# Reading an antibody interface with acylphosphatase

The target is a bacterial acylphosphatase: MQHVHLLVKGRVQGVGFRFSAQQKAKEFNITGWVRNRNDGSVEIEAEGQDEDMTSFIEAIKQGPSPYAKITDVDIDEASTLEGYKAFDIK

The starting binder is an antibody Fv: VH: EVQLVQSGAEVKKPGASVKVSCKASGYLFPFFSYHWVRQAPGQGLEWIGGIDIENGETVYRRKFQGRVTMTADTSTSTVYMELSSLRSEDTAVYYCARLRSPVGLSVWGQGTLVTVSS VL: DVQVTQSPSSLSASVGDRVTITCRSSQSLKDIDGDNKLSWYLHKPGKAPQLLIYEGTNRFSGVPDRFSGSGSGTDFTLTISSLQPEDFATYYCMQYVSLPLTFGQGTKVEIK

Predicted complex (target, then binder):
Amino acid sequence: MQHVHLLVKGRVQGVGFRFSAQQKAKEFNITGWVRNRNDGSVEIEAEGQDEDMTSFIEAIKQGPSPYAKITDVDIDEASTLEGYKAFDIK
Amino acid sequence: EVQLVQSGAEVKKPGASVKVSCKASGYLFPFFSYHWVRQAPGQGLEWIGGIDIENGETVYRRKFQGRVTMTADTSTSTVYMELSSLRSEDTAVYYCARLRSPVGLSVWGQGTLVTVSS
Amino acid sequence: DVQVTQSPSSLSASVGDRVTITCRSSQSLKDIDGDNKLSWYLHKPGKAPQLLIYEGTNRFSGVPDRFSGSGSGTDFTLTISSLQPEDFATYYCMQYVSLPLTFGQGTKVEIK
Repeated sequence: MQHVHLLVKGRVQGVGFRFSAQQKAKEFNITGWVRNRNDGSVEIEAEGQDEDMTSFIEAIKQGPSPYAKITDVDIDEASTLEGYKAFDIK
Repeated sequence: EVQLVQSGAEVKKPGASVKVSCKASGYLFPFFSYHWVRQAPGQGLEWIGGIDIENGETVYRRKFQGRVTMTADTSTSTVYMELSSLRSEDTAVYYCARLRSPVGLSVWGQGTLVTVSS
Repeated sequence: DVQVTQSPSSLSASVGDRVTITCRSSQSLKDIDGDNKLSWYLHKPGKAPQLLIYEGTNRFSGVPDRFSGSGSGTDFTLTISSLQPEDFATYYCMQYVSLPLTFGQGTKVEIK
């Protein structure tokens, strides 16, 4: 069971990214949340099993929305779980 | 939290090779690149090269091209650096470090002393 | 290749002093997103280097508030607002806008 924080940079706001990320989270049994930041990036908190998390991060890096253009993804591993029960858009 | 644990100190003669290992703890090994940096006595930090685990690509500093090989074993979450044709000036502490975008070299191994003497 | 040069190469200071170290690059360290790809490290003999500052100005997790970074483009500064006994070390800047990664020559901060 892993907890990761993702910061996604590029053309990632206003392109259906948050809804597509939520769909991928449901597909891979990931809980957490996604939100837009004021600097144009998208922030994700994610919790899930090891193999599911790997699949989720791969999907995010490949661009879950066809209109998104990702230039960088910061992956930060947290040491503790928050215990998210769903994957929310904020 | 991620830790990088390196293999132990090595003593080598000129002309030999050395292979240093760096084992990463944690589950996200494939998503990062790993870089090797050395410090010779009385000198600063010197980047040797790096390996991107996700695609297997390696980039080496030009002065090491042809003498260094970096590899990875994803089943053990371990990266390796092999330096051949050793010279006395290769005596240094060798560090592995994980590059995390956007922060840089955020996690470092403890270092491996390689001594090259006749 | 992108070169970075630190100043000074060494300095002597007392506990409580304010210390500044500069790093100048041969070309802009801004990436395509406009982010400055310069980081600062602390290195003590017998220990691994420690990341202090990333993207020129951001303090890395767990780094005390007395460490701050400033600057943009080609000119960057590391400031230690009140030097502590554990801060006597060698400091390095590193650019990571492009490969090869390149370090400054280091700045040794010594007790006066």

The site combines a helical surface of the target, running from Asp50 to Lys61, with a strand from Thr71 to Glu77 that is rich in acidic side chains. Target Gln2, Val4, Lys9 and Gly10 lie alongside. Binder residues are marked HC for the heavy chain and LC for the light chain, and are numbered sequentially along each chain.

The structures here are computed, and every effect on binding is a prediction drawn from them rather than a measurement. Each variant is built on the best design so far, the incumbent, and compared with it.

## CDR-H3 and the light chain loops

HC Pro102 rests against target Asp74, while LC Asp33 hydrogen bonds to target Thr71. Is replacing both, HC Pro102 to Ala and LC Asp33 to Asn, enhancing, neutral or detrimental for predicted affinity?

Strongly enhancing, and this variant becomes the incumbent. HC Ala102 still touches target Asp74 and adds a backbone hydrogen bond to it, while LC Asn33 keeps the bond to target Thr71 and also meets target Lys9. Alanine has the backbone NH that proline lacks, which could explain the gain, but this variant alone cannot separate the two replacements.

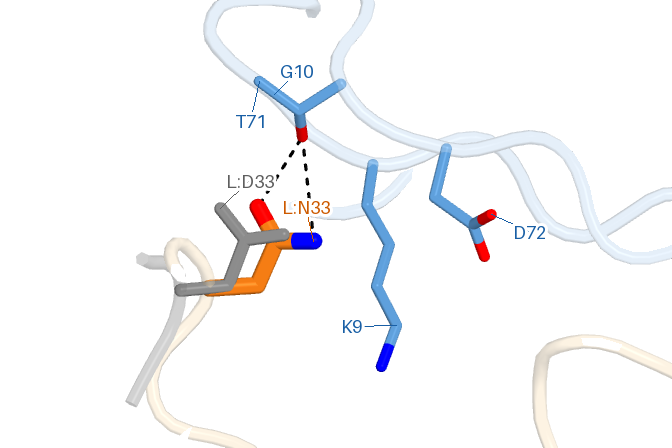
LC Asp33 to Asn is shown with the old side chain in gray, the new one in orange, and target Lys9, Gly10, Thr71 and Asp72 in blue. Each close-up shows one of several predicted models, with close polar atoms joined by dashes; a bond that most other predictions lack is treated as absent in the text.

HC Arg100, in CDR-H3, lies against target Asp74 and Asp76 and forms salt bridges with them. Is it true that HC Arg100 to Phe would leave predicted binding unaffected?

No, binding is predicted to drop sharply. The variant cannot be placed reliably on the target, so its contacts are unknown. A phenyl ring has bulk but no charge, and the missing attraction to the aspartates is the likely cause.

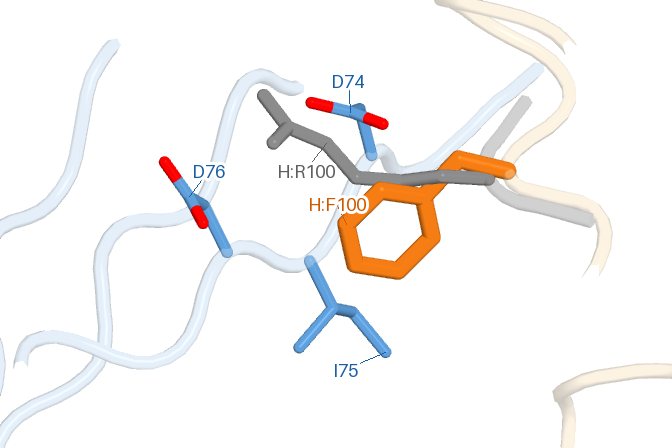
HC Arg100 to Phe is laid onto the incumbent's pose beside target Asp74, Ile75 and Asp76.

Tyrosine offers those same aspartates a ring with a hydroxyl group. Is HC Arg100 to Tyr likely to hurt the interaction?

Yes, it is predicted to hurt badly, and HC Arg100 stays. Again no dependable arrangement emerges. A hydroxyl can hydrogen bond to a carboxylate, but that appears to be a poor substitute for arginine's broad, charged tip.

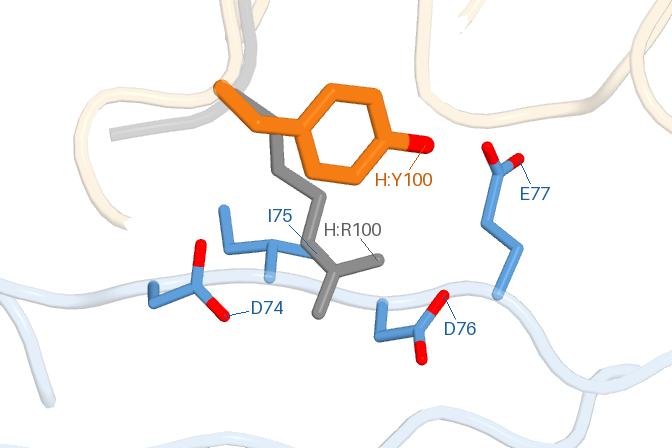
HC Arg100 to Tyr is overlaid on the incumbent's pose near target Asp74, Ile75, Asp76 and Glu77.

In CDR-L1, LC Asn33 touches target Lys9 and hydrogen bonds to target Thr71. Which word fits the modeled binding after LC Asn33 to Thr, stronger or weaker?

Neither; it comes out about equal, and the incumbent stands. LC Thr33 touches target Lys9 and moves its hydrogen bond there. Elsewhere, packing is lost between HC Val2 and target Glu77, HC Arg100 and target Asp74, and LC Ile32 and target Thr71. Either these contacts matter little or the new bond offsets them.

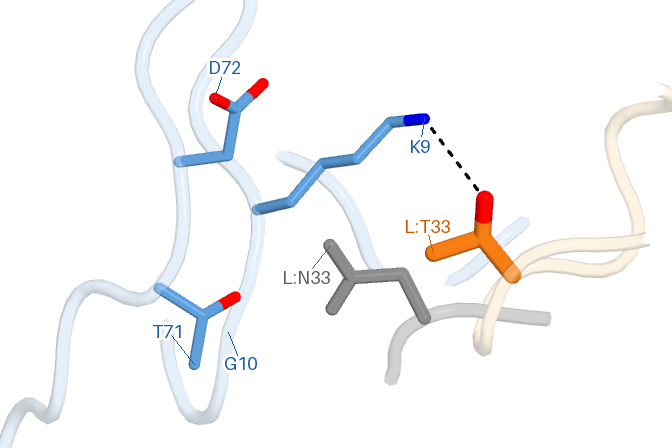
LC Asn33 to Thr appears with target Lys9, Gly10, Thr71 and Asp72.

LC Leu99, in CDR-L3, makes no consistent contact with the target. Relative to the incumbent, should LC Leu99 to Glu give a tighter or a looser binder?

Tighter, by prediction, and the replacement is carried forward. LC Glu99 has no regular partner on the target either, so the contacts do not explain the improvement.

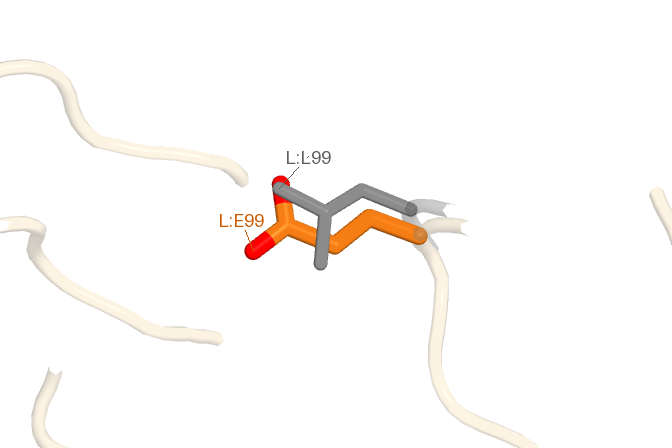
LC Leu99 to Glu is shown with no target residue close enough to draw.

## CDR-H1 and the contacts along the strand

HC Phe31, in CDR-H1, nestles among target Thr54, Ile57, Glu58 and Lys61 on the helix and Ile75 on the strand. How would you classify HC Phe31 to Asn: enhancing, neutral or detrimental?

Severely detrimental to predicted affinity, so the phenylalanine is retained. The model finds no convincing way to seat this variant. The ring spans helix and strand, and a small polar amide probably cannot cover the nonpolar surface between them.

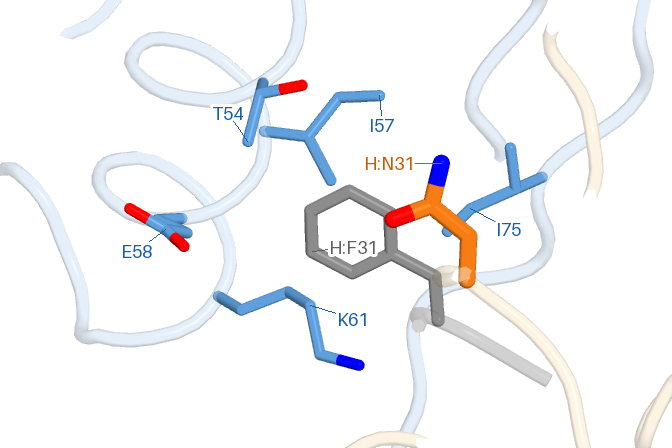
HC Phe31 to Asn is laid onto the incumbent's pose among target Thr54, Ile57, Glu58, Lys61 and Ile75.

Back in CDR-H3, HC Ala102 touches target Asp74 and makes a backbone hydrogen bond to it. Would HC Ala102 to Ser leave binding as it is?

Yes, predicted binding is essentially unaffected, and alanine stays. HC Ser102 reproduces both the packing and the hydrogen bond. This suggests that the backbone does the work here, with room for a small, uncharged side chain.

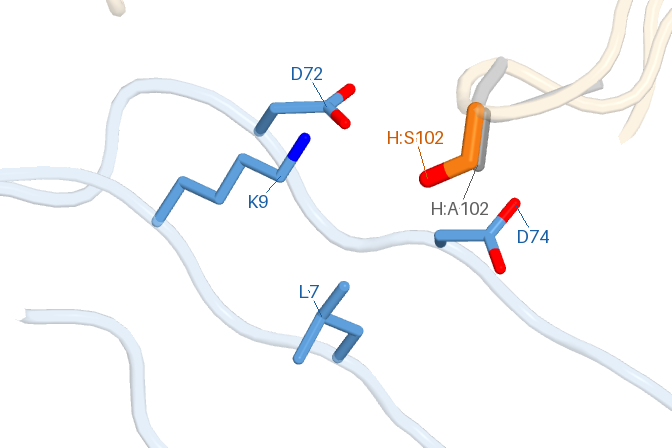
HC Ala102 to Ser appears with target Leu7, Lys9, Asp72 and Asp74.

LC Asn33 to Asp restores the starting residue at the position that meets target Lys9 and Thr71. Is that likely to harm the interaction?

No, the modeled interaction stays about the same, and the incumbent keeps asparagine. LC Asp33 makes the same contact with target Lys9 and the same hydrogen bond to target Thr71. Since undoing this replacement makes so little difference, the earlier joint gain probably comes mostly from HC Pro102 to Ala.

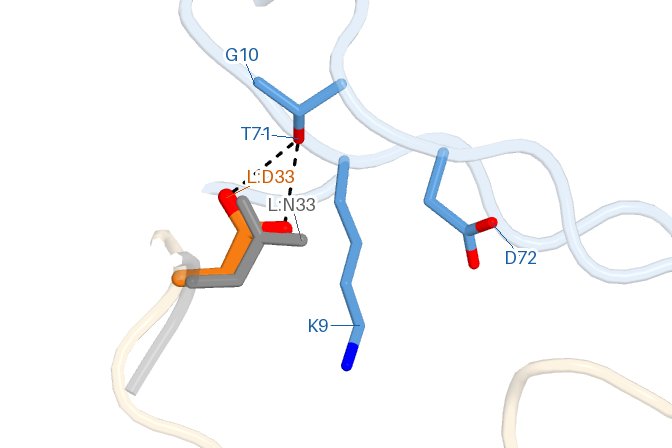
LC Asn33 to Asp is shown beside target Lys9, Gly10, Thr71 and Asp72.

HC Phe32, in CDR-H1, leans on target Ile75. Would you expect stronger or weaker binding from HC Phe32 to Asn?

Much weaker, in the prediction, and the variant is set aside. HC Asn32 has no lasting contact with the target. HC Phe31 also loses touch with target Lys61, HC Arg98 trades its salt bridge with target Glu77 for a hydrogen bond to the backbone of target Ile75, and HC Leu28 picks up target Val4. The ring seems both to cover the isoleucine and to keep nearby binder side chains in position.

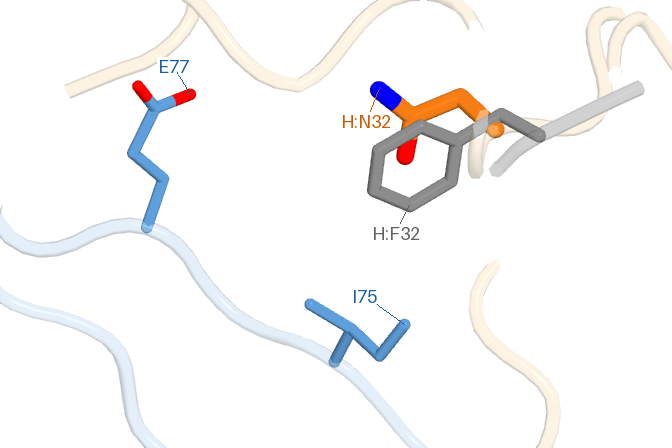
HC Phe32 to Asn is shown with target Ile75 and Glu77.

In the same loop, HC Leu28 sits against target Gln2, Ile57 and Glu77. Does HC Leu28 to Asp make a tighter or a looser binder than the incumbent?

A far looser one, as modeled, so leucine remains. The binder adopts a different pose, in which HC Asp28 hydrogen bonds to target Tyr67, outside the original site. A carboxylate is probably unwelcome between a nonpolar isoleucine and a negatively charged glutamate.

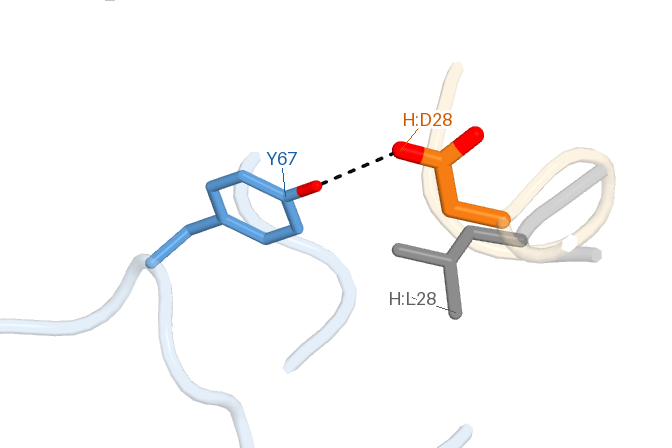
HC Leu28 to Asp is shown near target Tyr67, with the incumbent laid onto the variant's pose.

## CDR-H3 and the acidic strand

At the base of CDR-H3, HC Arg98 forms a salt bridge with target Glu77. Is the effect of HC Arg98 to Asp enhancing, neutral or detrimental?

Highly detrimental to computed affinity, and the incumbent is unchanged. No trustworthy pose is available to inspect. Reversing the charge would turn attraction to the glutamate into repulsion, and might also disturb the loop's shape.

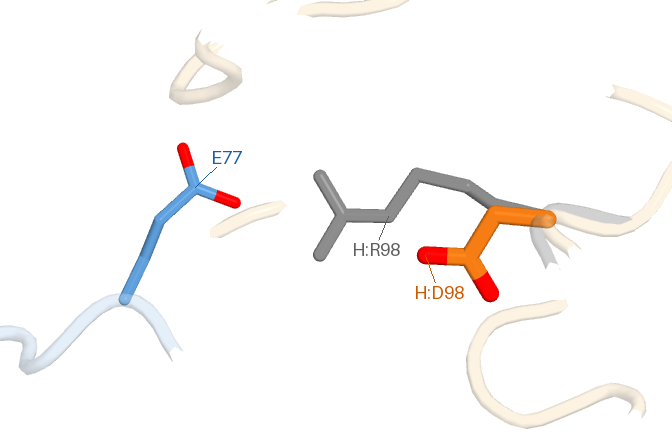
HC Arg98 to Asp is overlaid on the incumbent's pose next to target Glu77.

HC Ala102 to Asp changes the residue that touches target Asp74 and holds it through a backbone hydrogen bond. Is it true that binding would be unaffected?

No, predicted binding falls steeply, and alanine is kept. The variant's placement on the target is uncertain. The likely trouble is that a short acidic side chain would hold its charge close to that of target Asp74.

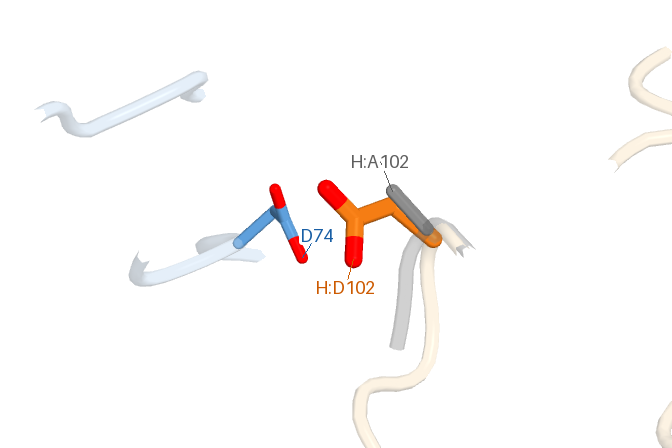
HC Ala102 to Asp is laid onto the incumbent's pose beside target Asp74.

Glutamate carries the same charge on a longer side chain. Is HC Ala102 to Glu, at that same contact with target Asp74, likely to hurt?

Yes, it is predicted to hurt, though less than aspartate, and it is not adopted. HC Glu102 keeps the backbone bond and the packing but brings like charges together. HC Ser101 gains hydrogen bonding to target Asp74, while HC Arg100 stops packing against that residue. The extra length may let the carboxylate ease the repulsion without escaping it.

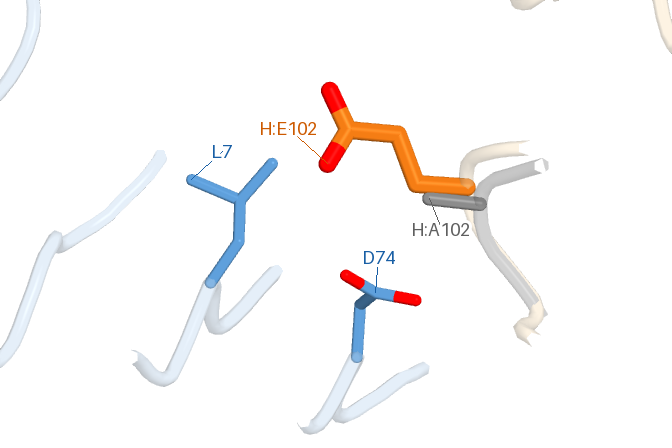
HC Ala102 to Glu appears with target Leu7 and Asp74.

In the incumbent, HC Arg100 stretches along target Asp74, Ile75 and Asp76, with salt bridges to the aspartates. Which describes binding after HC Arg100 to Leu, stronger or weaker?

Far weaker, by prediction, so arginine stays. The modeled complex is too uncertain to read. Leucine might suit the target's isoleucine, but like the aromatic replacements it lacks a positive charge, which suggests that packing alone is insufficient here.

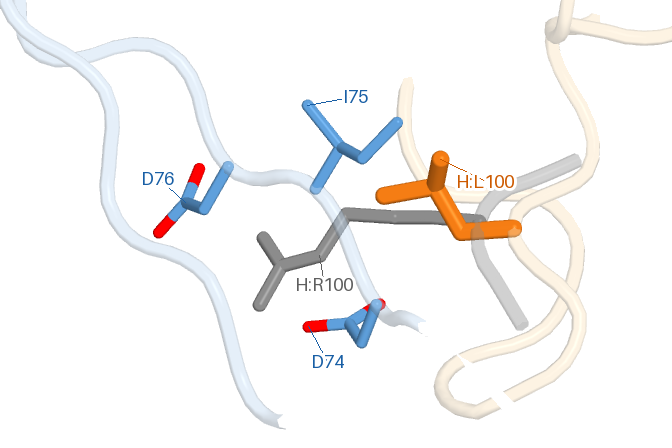
HC Arg100 to Leu is overlaid on the incumbent's pose near target Asp74, Ile75 and Asp76.

Next to that arginine and its salt bridges, HC Ser101 hydrogen bonds to target Asp72. Do HC Arg100 to Ser and HC Ser101 to Thr together give a tighter or a looser binder?

Much looser, as computed, and neither is carried forward. The variant has no well-defined position on the target. Losing the arginine could be explanation enough, given the other replacements there, but the threonine's own effect cannot be separated out.

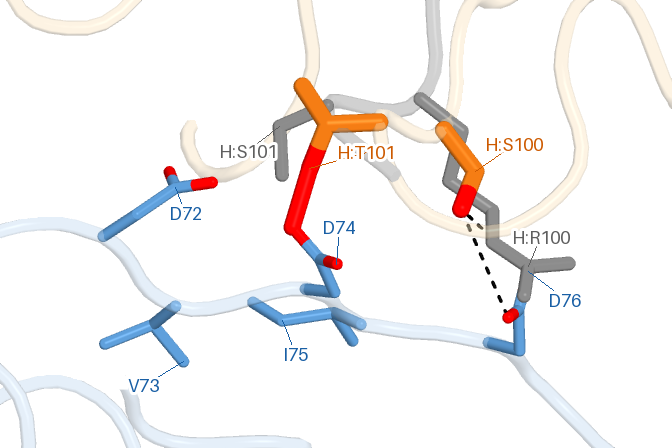
HC Arg100 to Ser and HC Ser101 to Thr are shown with the target strand from Asp72 to Asp76.

## CDR-H1 and CDR-H2 beside the helix

HC Pro30 lies in CDR-H1 without any persistent contact with the target. Would you call HC Pro30 to Lys enhancing, neutral or detrimental?

Enhancing for predicted affinity, and this variant becomes the incumbent. HC Lys30 forms a salt bridge with target Glu58 on the helix. Its long, positive side chain reaches a partner that proline cannot, which probably explains the gain, although freeing the backbone from proline may also contribute.

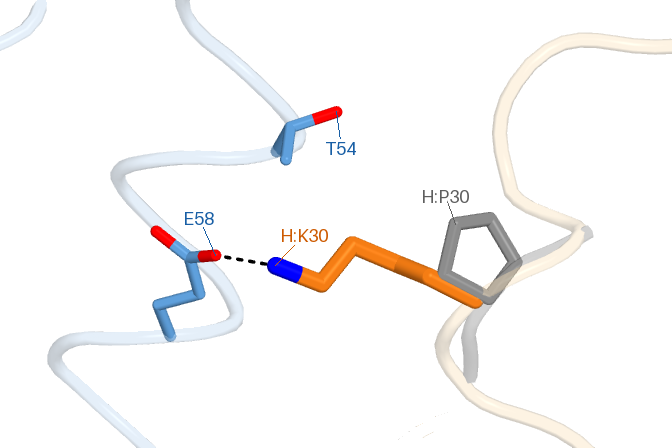
HC Pro30 to Lys is shown with target Thr54 and Glu58.

HC Ile53, in CDR-H2, has no regular target contact, though its neighbor HC Glu54 forms a salt bridge with target Lys61. Would HC Ile53 to Leu leave binding unaffected?

Yes, modeled binding is essentially unchanged, and isoleucine is retained. HC Leu53 likewise finds no steady partner, while HC Glu54 gains some packing against target Lys61. Exchanging similar nonpolar side chains off the contact surface appears to matter little.

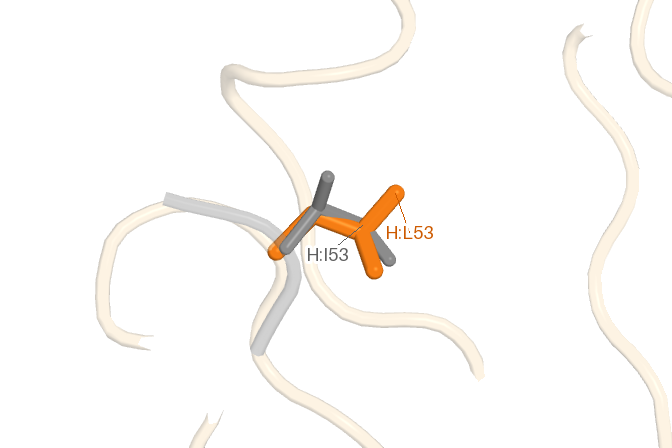
HC Ile53 to Leu is shown with no target residue near enough to include.

HC Leu28 now rests on target Ile57 and Glu77. Is HC Leu28 to Tyr likely to hurt the interaction?

Yes, it is predicted to weaken it, and leucine stays. HC Tyr28 keeps those contacts and also reaches target Gln2, Val4 and Met53, while HC Tyr27 gains a hydrogen bond to target Asp50. These added contacts do not explain the loss. The larger ring may fit with strain, or pay a price for burying its hydroxyl.

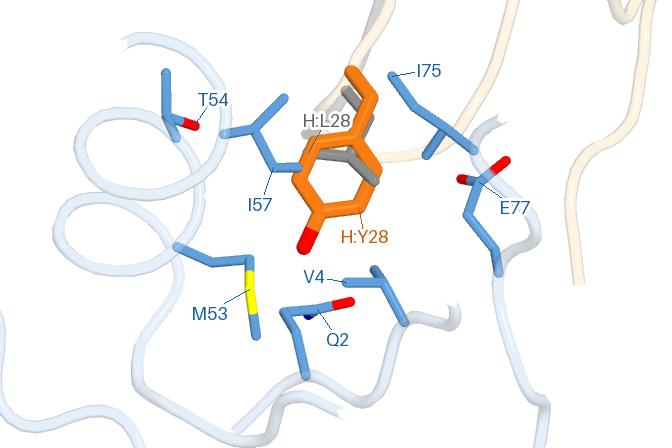
HC Leu28 to Tyr appears among target Gln2, Val4, Met53, Thr54, Ile57, Ile75 and Glu77.

## The whole interface

The best design overall carries HC Pro30 to Lys, HC Pro102 to Ala, LC Asp33 to Asn and LC Leu99 to Glu. It is predicted to bind far better than the start, with moderate confidence in the modeled interface.

Its sequence is: VH: EVQLVQSGAEVKKPGASVKVSCKASGYLFKFFSYHWVRQAPGQGLEWIGGIDIENGETVYRRKFQGRVTMTADTSTSTVYMELSSLRSEDTAVYYCARLRSAVGLSVWGQGTLVTVSS VL: DVQVTQSPSSLSASVGDRVTITCRSSQSLKDINGDNKLSWYLHKPGKAPQLLIYEGTNRFSGVPDRFSGSGSGTDFTLTISSLQPEDFATYYCMQYVSEPLTFGQGTKVEIK

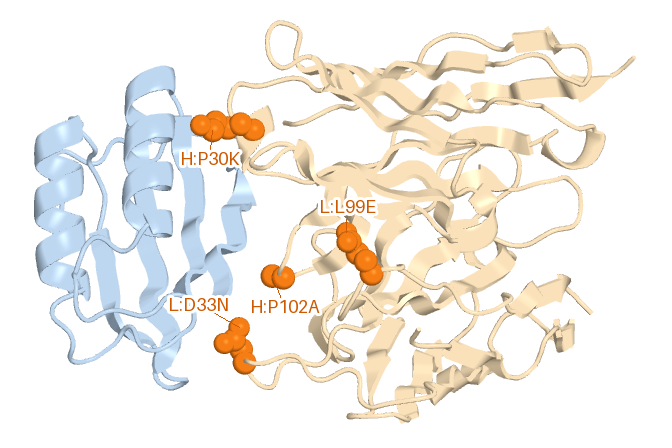
The final complex is shown with the target in pale blue, the binder in pale orange, and the side chains that differ from the start as orange spheres.

Along the target's acidic strand, the predictions favor positive charge: HC Arg100 facing target Asp74 and Asp76, and HC Arg98 facing target Glu77. At HC position 102 they favor a small, uncharged residue, alanine or serine, whose backbone can hydrogen bond to target Asp74.

Where helix meets strand, they favor nonpolar side chains over target Ile57 and Ile75, supplied by HC Leu28, HC Phe31 and HC Phe32, with HC Lys30 reaching target Glu58 alongside. LC position 33 accepts asparagine, aspartate or threonine about equally, and LC Glu99 is preferred to leucine for reasons the contacts do not reveal.

The predictions argue against giving up either arginine, placing acidic residues at HC positions 28, 98 or 102, or exchanging either contacting phenylalanine for a small polar residue. Proline at HC position 102 is probably best avoided too. At HC position 28 they favor leucine over tyrosine, even though tyrosine touches more of the target.